# Side-chain changes in a minibinder against tubulin-specific chaperone A

The target was tubulin-specific chaperone A from Coemansia.

Target sequence: MSSAPLAAPILRSLKIKTGAVKRLVREREVYILELDQQRDRIETLRKKEGVEGADIRKQNEVLEETLQMIPYMERRIREAMQDLENLVIASKKDDTLAVPELCDADEAIAAAKQALPDSKEVKHAAGPLA

Starting binder sequence: MSEEERRRRKLELLRRARALVRRILRRMIEEEPEAAEWARRHLELVEEADDDPDEAEFYAILLARMMRRFDLSPDIRRLIDEARRVVREMMRV

Predicted starting complex, target first:
């Protein structure tokens, strides 16, 4: 029963979910770079003669929106990573199934874990109060 | 509409939105020096996206951010408006 490779629908799902995790991680990185870029843009704008307060306020609104993208992306990454982990666990019942798709999934999960901030800071210590 | 028809319609709209967004980003790279690096980075993200209908929010957010961050030409703004209409329809399905 265990001599066959993973079924084609499962392999496709592994590829799709792996790609999603990898793209979301890169997307978060892009927004982090965008934050730095927007901060520099605001500083440069403040130095220009004749700049209006409304112009600065508008660029701060853009910065705030970019800041909000970071926790949003972290949630998206965690959800995608969990979904992929569940599929990997379900698929890893046989050593003969060490296909590239499983390896790629494991690598994507590891990269995502390294990219995300530790969401378990003091939550367990504060858990009874929450 | 059946669940299968809904999924097919969403995928069709996703592909339209993606095509428009790719076109917009390429126009920005070619025509908008201030936006070019930003647009190139986001084009890489769009080129790597899968056909996942649940990604409508990505395109909606991206299109809104283009309009807010840059003073874009009227032609590019018209394309953005068209893409936003497609994404809004996609989210209604």
């Amino acid at each position: 029963m265990s001599s066959a490779p993973l079924a084609a629908p499962i392999l496709r799902s592994l590829k799709i979910k792996t790609g999603a995790v990898k793209r979301l991680v890169r997307e978060r990185e892009v927004y982090i770079l965008e934050l730095d870029q927007q901060r520099d843009r605001i500083e440069t704008l403040r130095k220009k003669e004749g700049v209006e307060g409304a112009d600065i306020r508008k660029q701060n609104e853009v910065l705030e929106e970019t800041l909000q993208m970071i926790p949003y992306m972290e949630r998206r990454i965690r959800e995608a990573m969990q979904d992929l982990e569940n599929l990997v666990i379900a698929s890893k019942k046989d050593d003969t199934l060490a296909v590239p798709e499983l390896c790629d999934a494991d690598e994507a999960i590891a990269a995502a874990k390294q990219a995300l901030p530790d969401s378990k800071e003091v939550k367990h210590a504060a858990g009874p109060l929450a | 509409m059946s669940e299968e028809e809904r999924r097919r319609r969403k995928l069709e709209l996703l592909r339209r939105a993606r095509a428009l967004v790719r076109r917009i980003l390429r126009r920005m790279i070619e025509e908008e020096p201030e936006a070019a690096e930003w647009a190139r980075r986001h084009l890489e993200l769009v080129e790597e996206a899968d056909d996942d209908p649940d990604e409508a929010e990505f395109y909606a957010i991206l299109l809104a951010r283009m309009m807010r961050r840059f003073d874009l030409s009227p032609d590019i703004r018209r394309l953005i408006d068209e893409a936003r209409r497609v994404v809004r329809e996609m989210m209604r399905v």

All structures were modelled, and every effect on binding is a prediction drawn from them, not a measurement.

## His42Arg + Ala49Ser

Binder His42, in helix 2, grazed target Val30, Tyr31 and Glu34, while loop residue Ala49 brushed target Arg23. Changing both was expected to enhance affinity, and the variant became the template, the design on which subsequent changes were made. Arg42 formed a salt bridge with target Glu34, whereas Ser49 remained peripheral. The added charge pair plausibly helped, although neither change was tested alone.

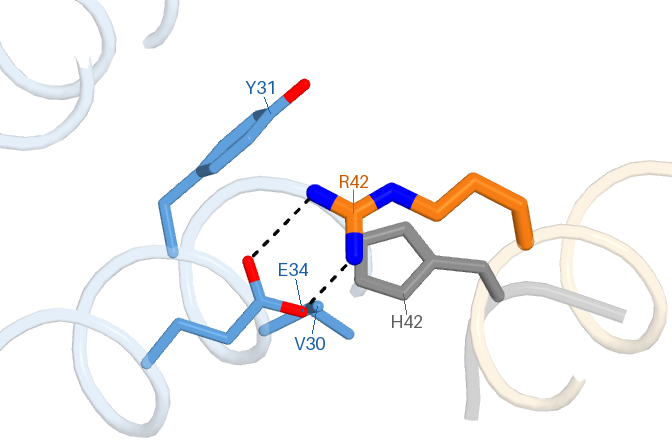
His42Arg beside target Val30, Tyr31 and Glu34, with the old side chain gray, the new one orange and target residues blue. The close-ups each come from a single predicted structure, whose polar contacts are dashed; the text counts only contacts that most of the models share.

## Glu57Thr

In binder helix 3, Glu57 lay against target Tyr72 and hydrogen-bonded to it. With threonine there, the design was far less likely to bind, by the model, and no reliable complex emerged. Threonine is shorter, uncharged and less comfortable in a helix, any of which could have mattered.

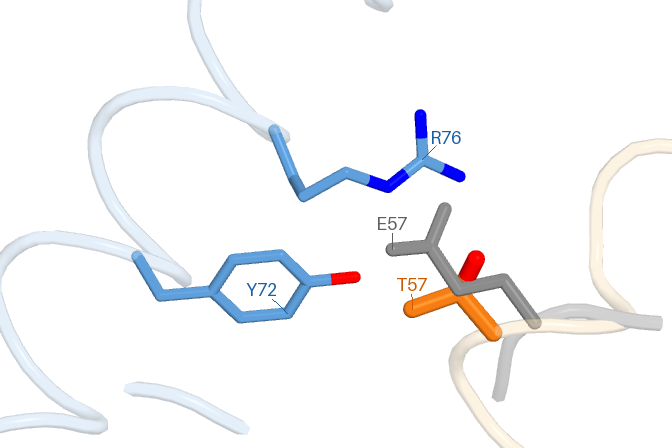
Glu57Thr with target Tyr72 and Arg76.

## Arg41Met + Glu44Pro + Glu48Asp + Phe58Met

Binder Arg41 touched target Val30, Leu33, Glu34 and Gln37. Binder Glu44 and Glu48 paired with target Arg26, and Phe58 rested on target Arg23 and Glu27. Predicted affinity was essentially unchanged, and the template stayed. Met41 retained only target Leu33 and Pro44 lost its salt bridge, but Asp48 and Met58 preserved their predecessors' partners. New bonds from binder Arg65 to target Glu34 and Thr66 may have offset the losses.

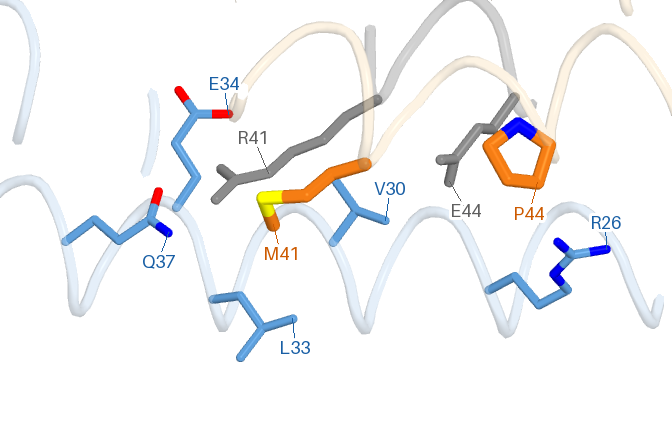
Arg41Met + Glu44Pro with target Arg26, Val30, Leu33, Glu34 and Gln37.

## Phe58Met + Arg68Tyr

Both changes fell in binder helix 3, where Phe58 met target Arg23 and Glu27 and Arg68 formed a salt bridge with target Glu65. The variant was markedly inferior by the score and could not be placed with confidence. Since Met58 had been tolerated in the preceding combination, the loss of positive charge at position 68 was the likelier cause.

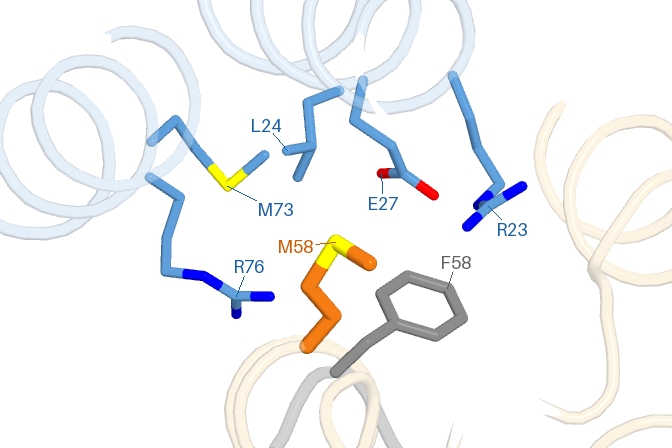
Phe58Met with target Arg23, Leu24, Glu27, Met73 and Arg76.

## Leu45Tyr + Arg65Tyr

Binder Leu45 sat against target Arg26 and Glu27, while Arg65 hydrogen-bonded to target Tyr31 and paired with target Glu65. The two tyrosines were expected to reduce affinity sharply, and the model settled on no clear arrangement. Crowding by the rings or loss of the arginine's charge could have been responsible.

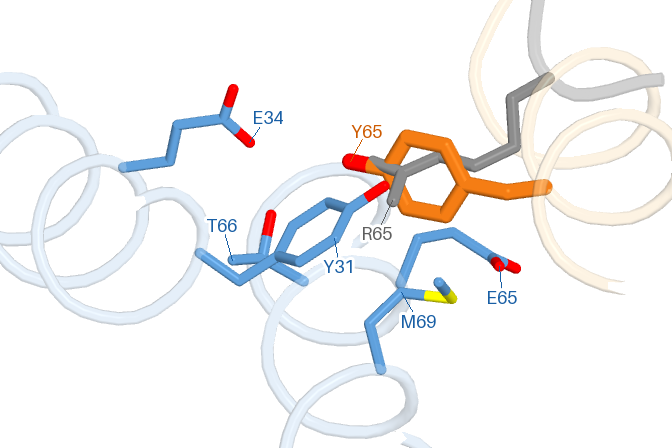
Arg65Tyr with target Tyr31, Glu34, Glu65, Thr66 and Met69.

## Asp50Gln + Arg69Met

Binder Asp50, in the loop, skimmed target Ile16, and Arg69, in helix 3, leaned on target Val62. The variant was superior by the score and replaced the template. Gln50 reached target Gly19, Met69 contacted target Glu34 and Val62, and binder Arg65 gained bonds to target Glu34 and Thr66. Nonpolar methionine may have suited the neighbouring valine, though its contribution was not isolated.

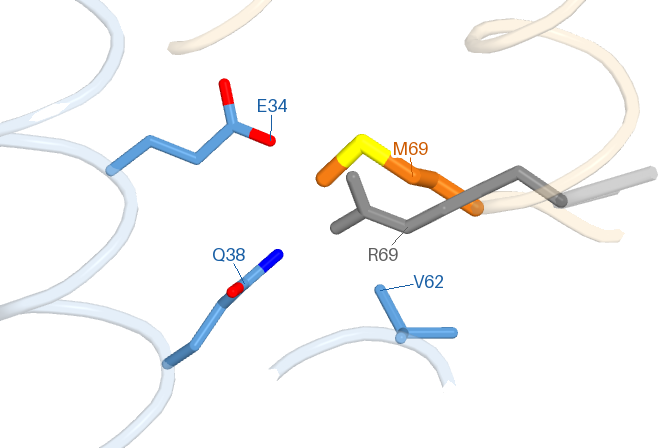
Arg69Met with target Glu34, Gln38 and Val62.

## Glu34Ser + Phe58Arg + Arg65Tyr + Arg68Asn

Binder Glu34 scarcely reached target Arg41, and Phe58 covered target Arg23 and Glu27. Binder Arg65 engaged target Tyr31, Glu34 and Thr66, while Arg68 bridged target Glu61 and Glu65. By the model, binding became much less likely, with no dependable complex. Removing both arginines probably left the target's acidic patch poorly matched, and Arg58 may have been repelled by target Arg23.

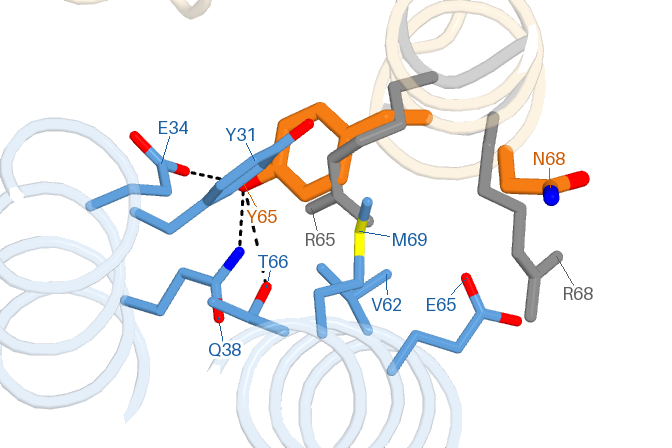
Arg65Tyr + Arg68Asn with target Tyr31, Glu34, Val62, Glu65 and Thr66.

## Trp38Phe + Arg41Leu + Arg65Ala + Arg68Lys

Binder Trp38 donated a hydrogen bond to target Glu34, and Arg41 lay on target Val30 and Leu33. Binder Arg65 and Arg68 paired with target Glu34, Glu61 and Glu65 between them. This combination was greatly inferior by the score, and its placement was uncertain. Lysine conserved the charge at 68, so truncating Arg65 seemed more damaging, perhaps compounded by phenylalanine's lack of a hydrogen-bond donor.

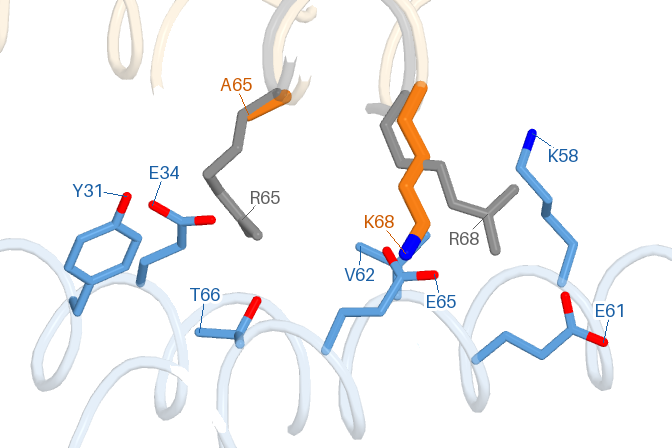
Arg65Ala + Arg68Lys, overlaid on the template's pose, with target Tyr31, Glu34, Glu61, Glu65 and Thr66.

## Arg42Glu + Glu57Asp

Binder Arg42 paired with target Glu34, and Glu57 bonded to target Tyr72 and Arg76. A large reduction in affinity was expected, and no convincing complex formed. Glu42 would have set like charges against each other, while the shorter Asp57 may have fallen short of its partners.

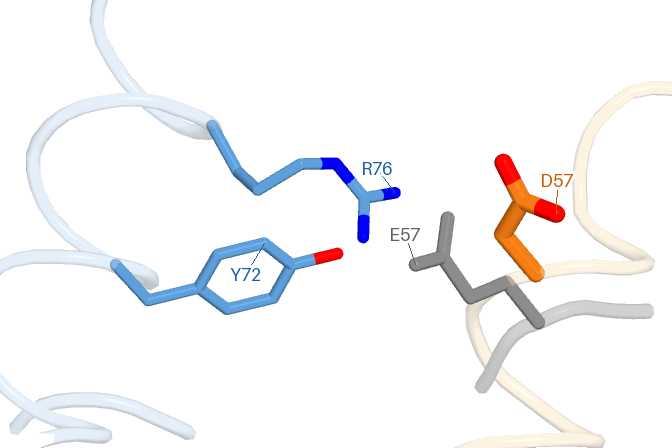
Glu57Asp with target Tyr72 and Arg76.

## Gln50Glu + Glu55Gln

Binder Gln50 contacted target Gly19, and Glu55 formed a salt bridge with target Arg23. Moving the negative charge from position 55 to 50 made binding less likely, by the model. Glu50 only brushed target Lys15 and Ile16, and Gln55 hardly met target Arg23, so a salt bridge was apparently surrendered without a local replacement.

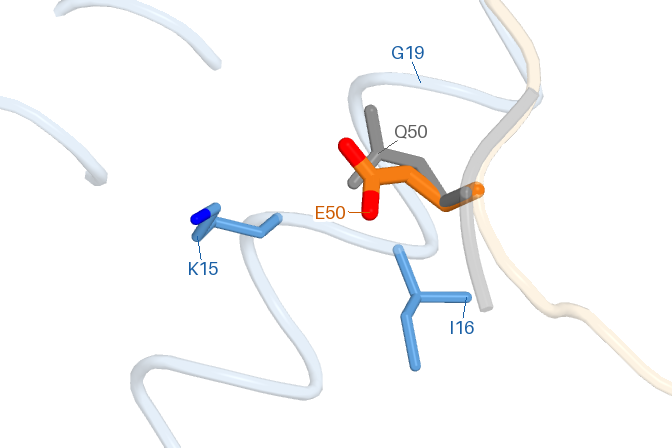
Gln50Glu with target Lys15, Ile16 and Gly19.

## Phe58Met

The change to binder Phe58, which rested on target Arg23 and Glu27, was now made alone. It was about equal by the score and was not retained. Met58 contacted target Met73 instead, suggesting that a flexible nonpolar chain could stand in for the ring.

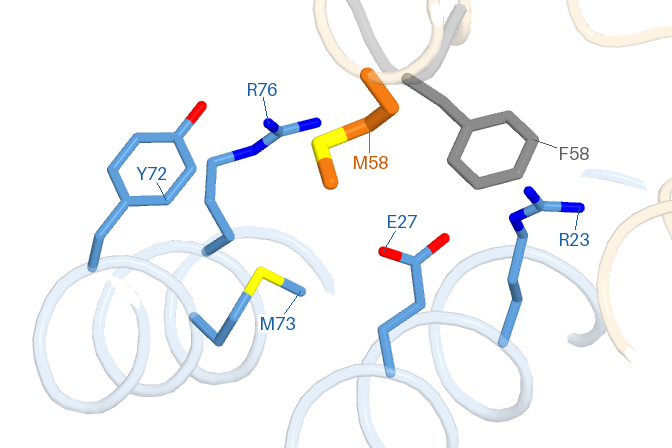
Phe58Met with target Arg23, Glu27, Tyr72, Met73 and Arg76.

## Ala36Arg + Arg41Gln + Phe58Met + Arg68Lys

Binder Ala36 had no lasting target contact, Arg41 lay on target Val30 and Leu33, Phe58 met target Arg23 and Glu27, and Arg68 bridged target Glu61 and Glu65. The variant was more likely to bind, by the model, and became the template.

Lys68 kept both salt bridges and added target Val62, and Met58 kept the ring's partners. Arg36 made no persistent contact and Gln41 only faint ones. Binder Asp52 gained target Ala20 and took over target Arg23 from binder Glu55. Met58 alone had been neutral, so the gain probably involved the other changes.

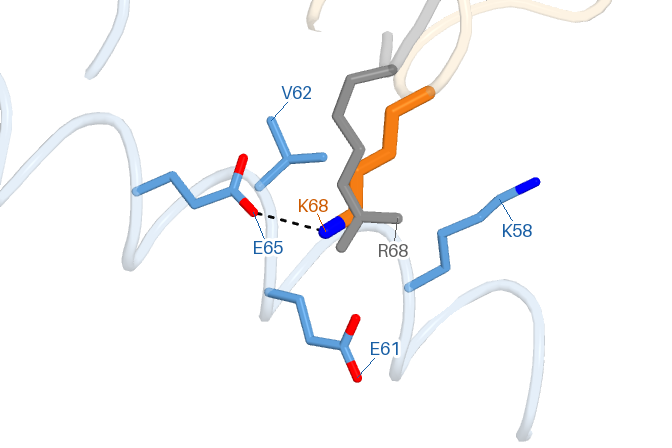
Arg68Lys with target Lys58, Glu61, Val62 and Glu65.

## Gln41Arg + Asp54Lys

Binder Gln41 grazed target Leu33 and Gln37, while Asp54 paired with target Arg76. The two changes were expected to reduce affinity. Arg41 hydrogen-bonded to target Gln37, but Lys54 lost the salt bridge and binder Asp52 lost its contacts. Placing lysine beside a target arginine was the probable liability.

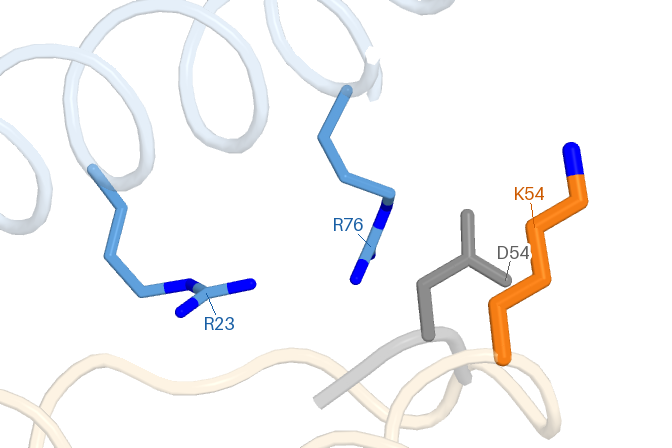
Asp54Lys with target Arg23 and Arg76.

## Trp38His + Met90Thr

Binder Trp38 hydrogen-bonded to target Glu34, whereas Met90, in helix 4, had no regular target partner. Predicted affinity stayed about the same, as the template was kept. His38 scarcely touched target Glu34 and Thr90 remained unengaged. The tryptophan's bond therefore appeared dispensable, perhaps because binder Arg42 gained a salt bridge with target Glu27.

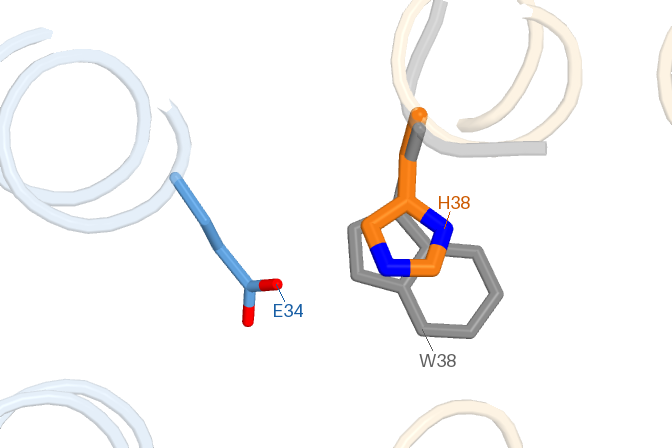
Trp38His with target Glu34.

## Arg42Ser + Glu57Pro + Met58Tyr + Arg65Tyr

Binder Arg42 and Arg65 shared target Glu34, Glu57 bonded to target Tyr72 and Arg76, and Met58 met target Arg23 and Glu27. The variant was far inferior by the score. It docked differently, with Ser42 at target Arg23, Pro57 and Tyr58 at target Tyr72, and Tyr65 at target Arg26, Glu27 and Val30. These contacts seemingly could not replace the lost salt bridges, and proline may have disturbed helix 3.

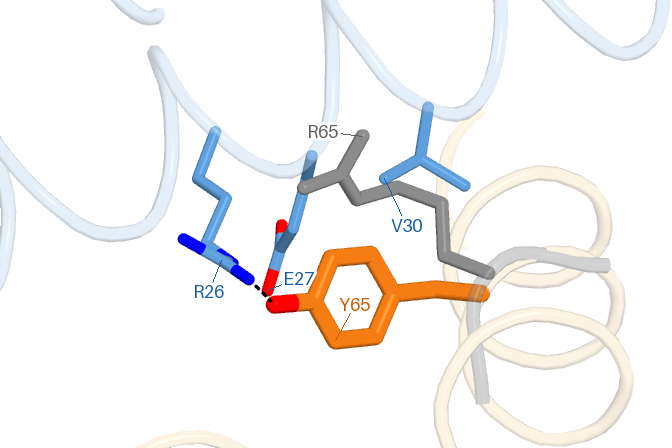
Arg65Tyr with target Arg26, Glu27 and Val30, the old binder superimposed on the new pose.

## Glu37Leu + Leu45Phe + Glu48Asn + Glu57Tyr

Binder Glu37 brushed target Gln37, and Leu45 lay across target Arg26, Glu27 and Val30. Binder Glu48 paired with target Arg26, and Glu57 with target Arg76. Affinity was expected to fall steeply. Leu37 found no stable partner, Phe45 kept target Glu27 and Val30, Asn48 shifted to target Arg23, and Tyr57 rested on target Tyr72. Neutralizing two acids that faced arginines was a plausible cause.

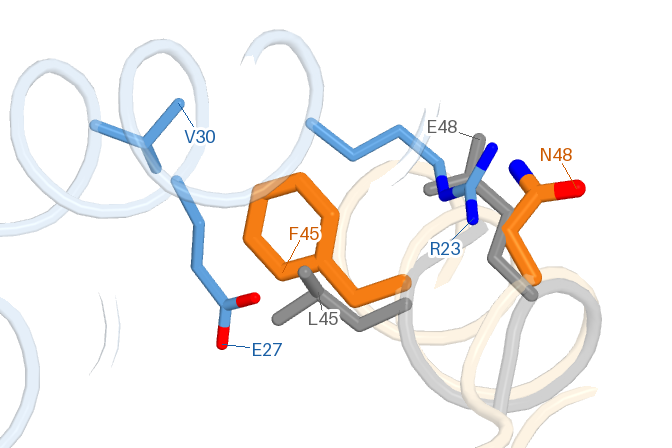
Leu45Phe + Glu48Asn with target Arg23, Glu27 and Val30, the old binder superimposed on the new pose.

## Arg65Tyr + Lys68Leu

Binder Arg65 formed salt bridges with target Glu34 and Glu65, and Lys68 with target Glu61 and Glu65. The variant was much less likely to bind, by the model, which found no trustworthy placement. Neither replacement carried a charge, again suggesting that this acidic surface required basic partners.

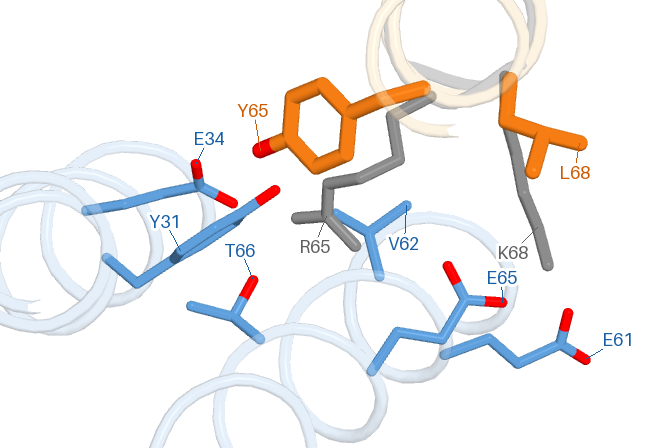
Arg65Tyr + Lys68Leu, overlaid on the template's pose, with target Glu34, Glu61, Val62 and Glu65.

## Pro53Ala

Binder Pro53, in the loop before helix 3, made only glancing contact with target Ile16. Alanine was expected to enhance affinity and entered the template. Ala53 had no consistent contact itself, but binder Leu45 gained target Arg23 and Asp54 gained target Leu24, while Glu57 lost its bonds to target Tyr72 and Arg76. A freer backbone may have let the neighbouring residues settle differently.

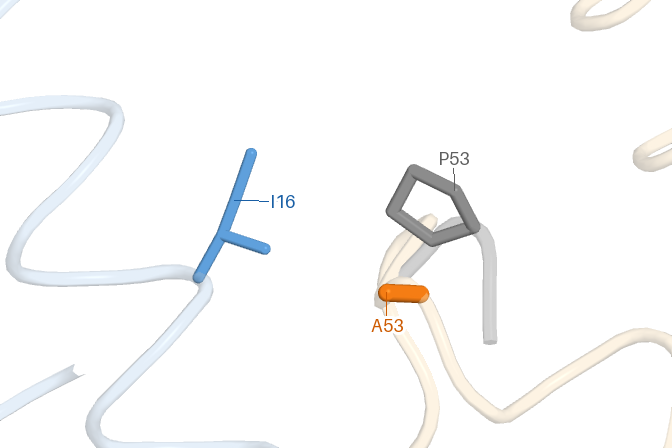
Pro53Ala with target Ile16.

## Met58Pro + Met69Phe

Binder Met58 rested on target Arg23 and Glu27, and Met69 touched target Val62 and made backbone hydrogen bonds with target Arg41 and Gln59. The variant proved far inferior by the score. Phe69 contacted target Gln38, Arg41 and Val62, but Pro58 merely grazed target Arg76, and binder Asp52 and Asp54 lost contacts. Proline may have distorted helix 3, although the ring could also have contributed.

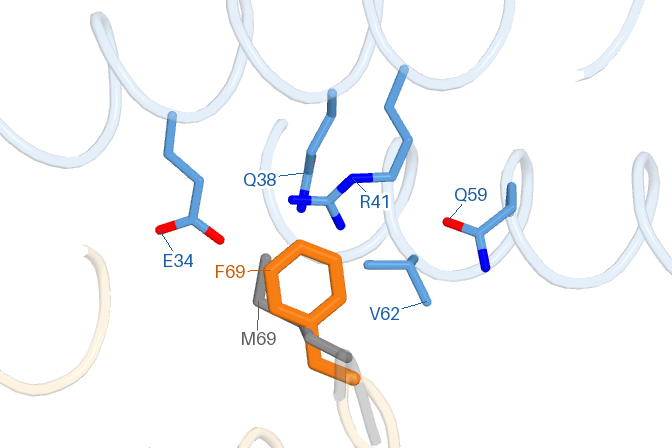
Met69Phe with target Glu34, Gln38, Arg41, Gln59 and Val62.

## The final design and the target's preferences

The best design carried Ala36Arg + Arg41Gln + His42Arg + Ala49Ser + Asp50Gln + Pro53Ala + Phe58Met + Arg68Lys + Arg69Met. It was far more likely to bind than the starting design, by the model, and its interface was predicted with confidence.

Final binder sequence: MSEEERRRRKLELLRRARALVRRILRRMIEEEPEAREWARQRLELVEESQDDADEAEMYAILLARMMKMFDLSPDIRRLIDEARRVVREMMRV

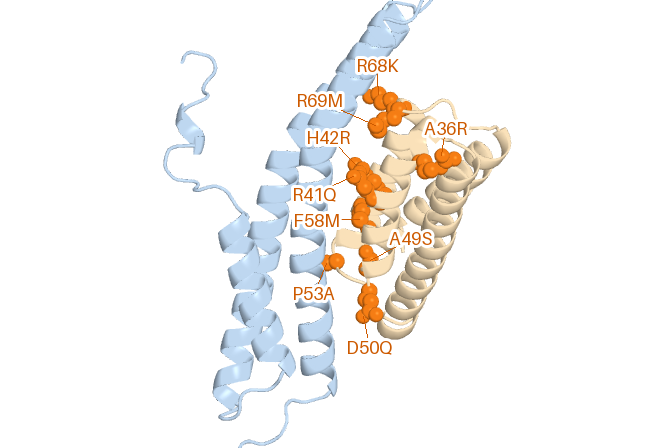
The final complex, with the target pale blue, the binder pale orange and side chains differing from the start as orange spheres.

The predictions favored matching two oppositely charged regions of the target. Its Glu34, Glu61 and Glu65 called for basic binder residues: arginine at 42 and 65, and lysine or arginine at 68. Its Arg23, Arg26 and Arg76 were met by acids at binder positions 44, 48, 52 and 54, with Ser49 adding a hydrogen bond. Glutamate was also preferred at binder position 57, although its contacts had faded in the final design and so did not fully explain that preference.

Nonpolar packing came from binder Leu45 and methionine or phenylalanine at 58, against target Arg23 and Glu27, from binder Ile61 against target Met69, and from binder Met69 against target Val62. Alanine was favored over proline at binder position 53, while 38 and 41 were comparatively permissive. The predictions argued against reversing the charge at binder 42 or 54, removing it at 65 or 68, enlarging Leu45 to an aromatic residue, and placing proline in helix 3, although each of these was tested only alongside other changes.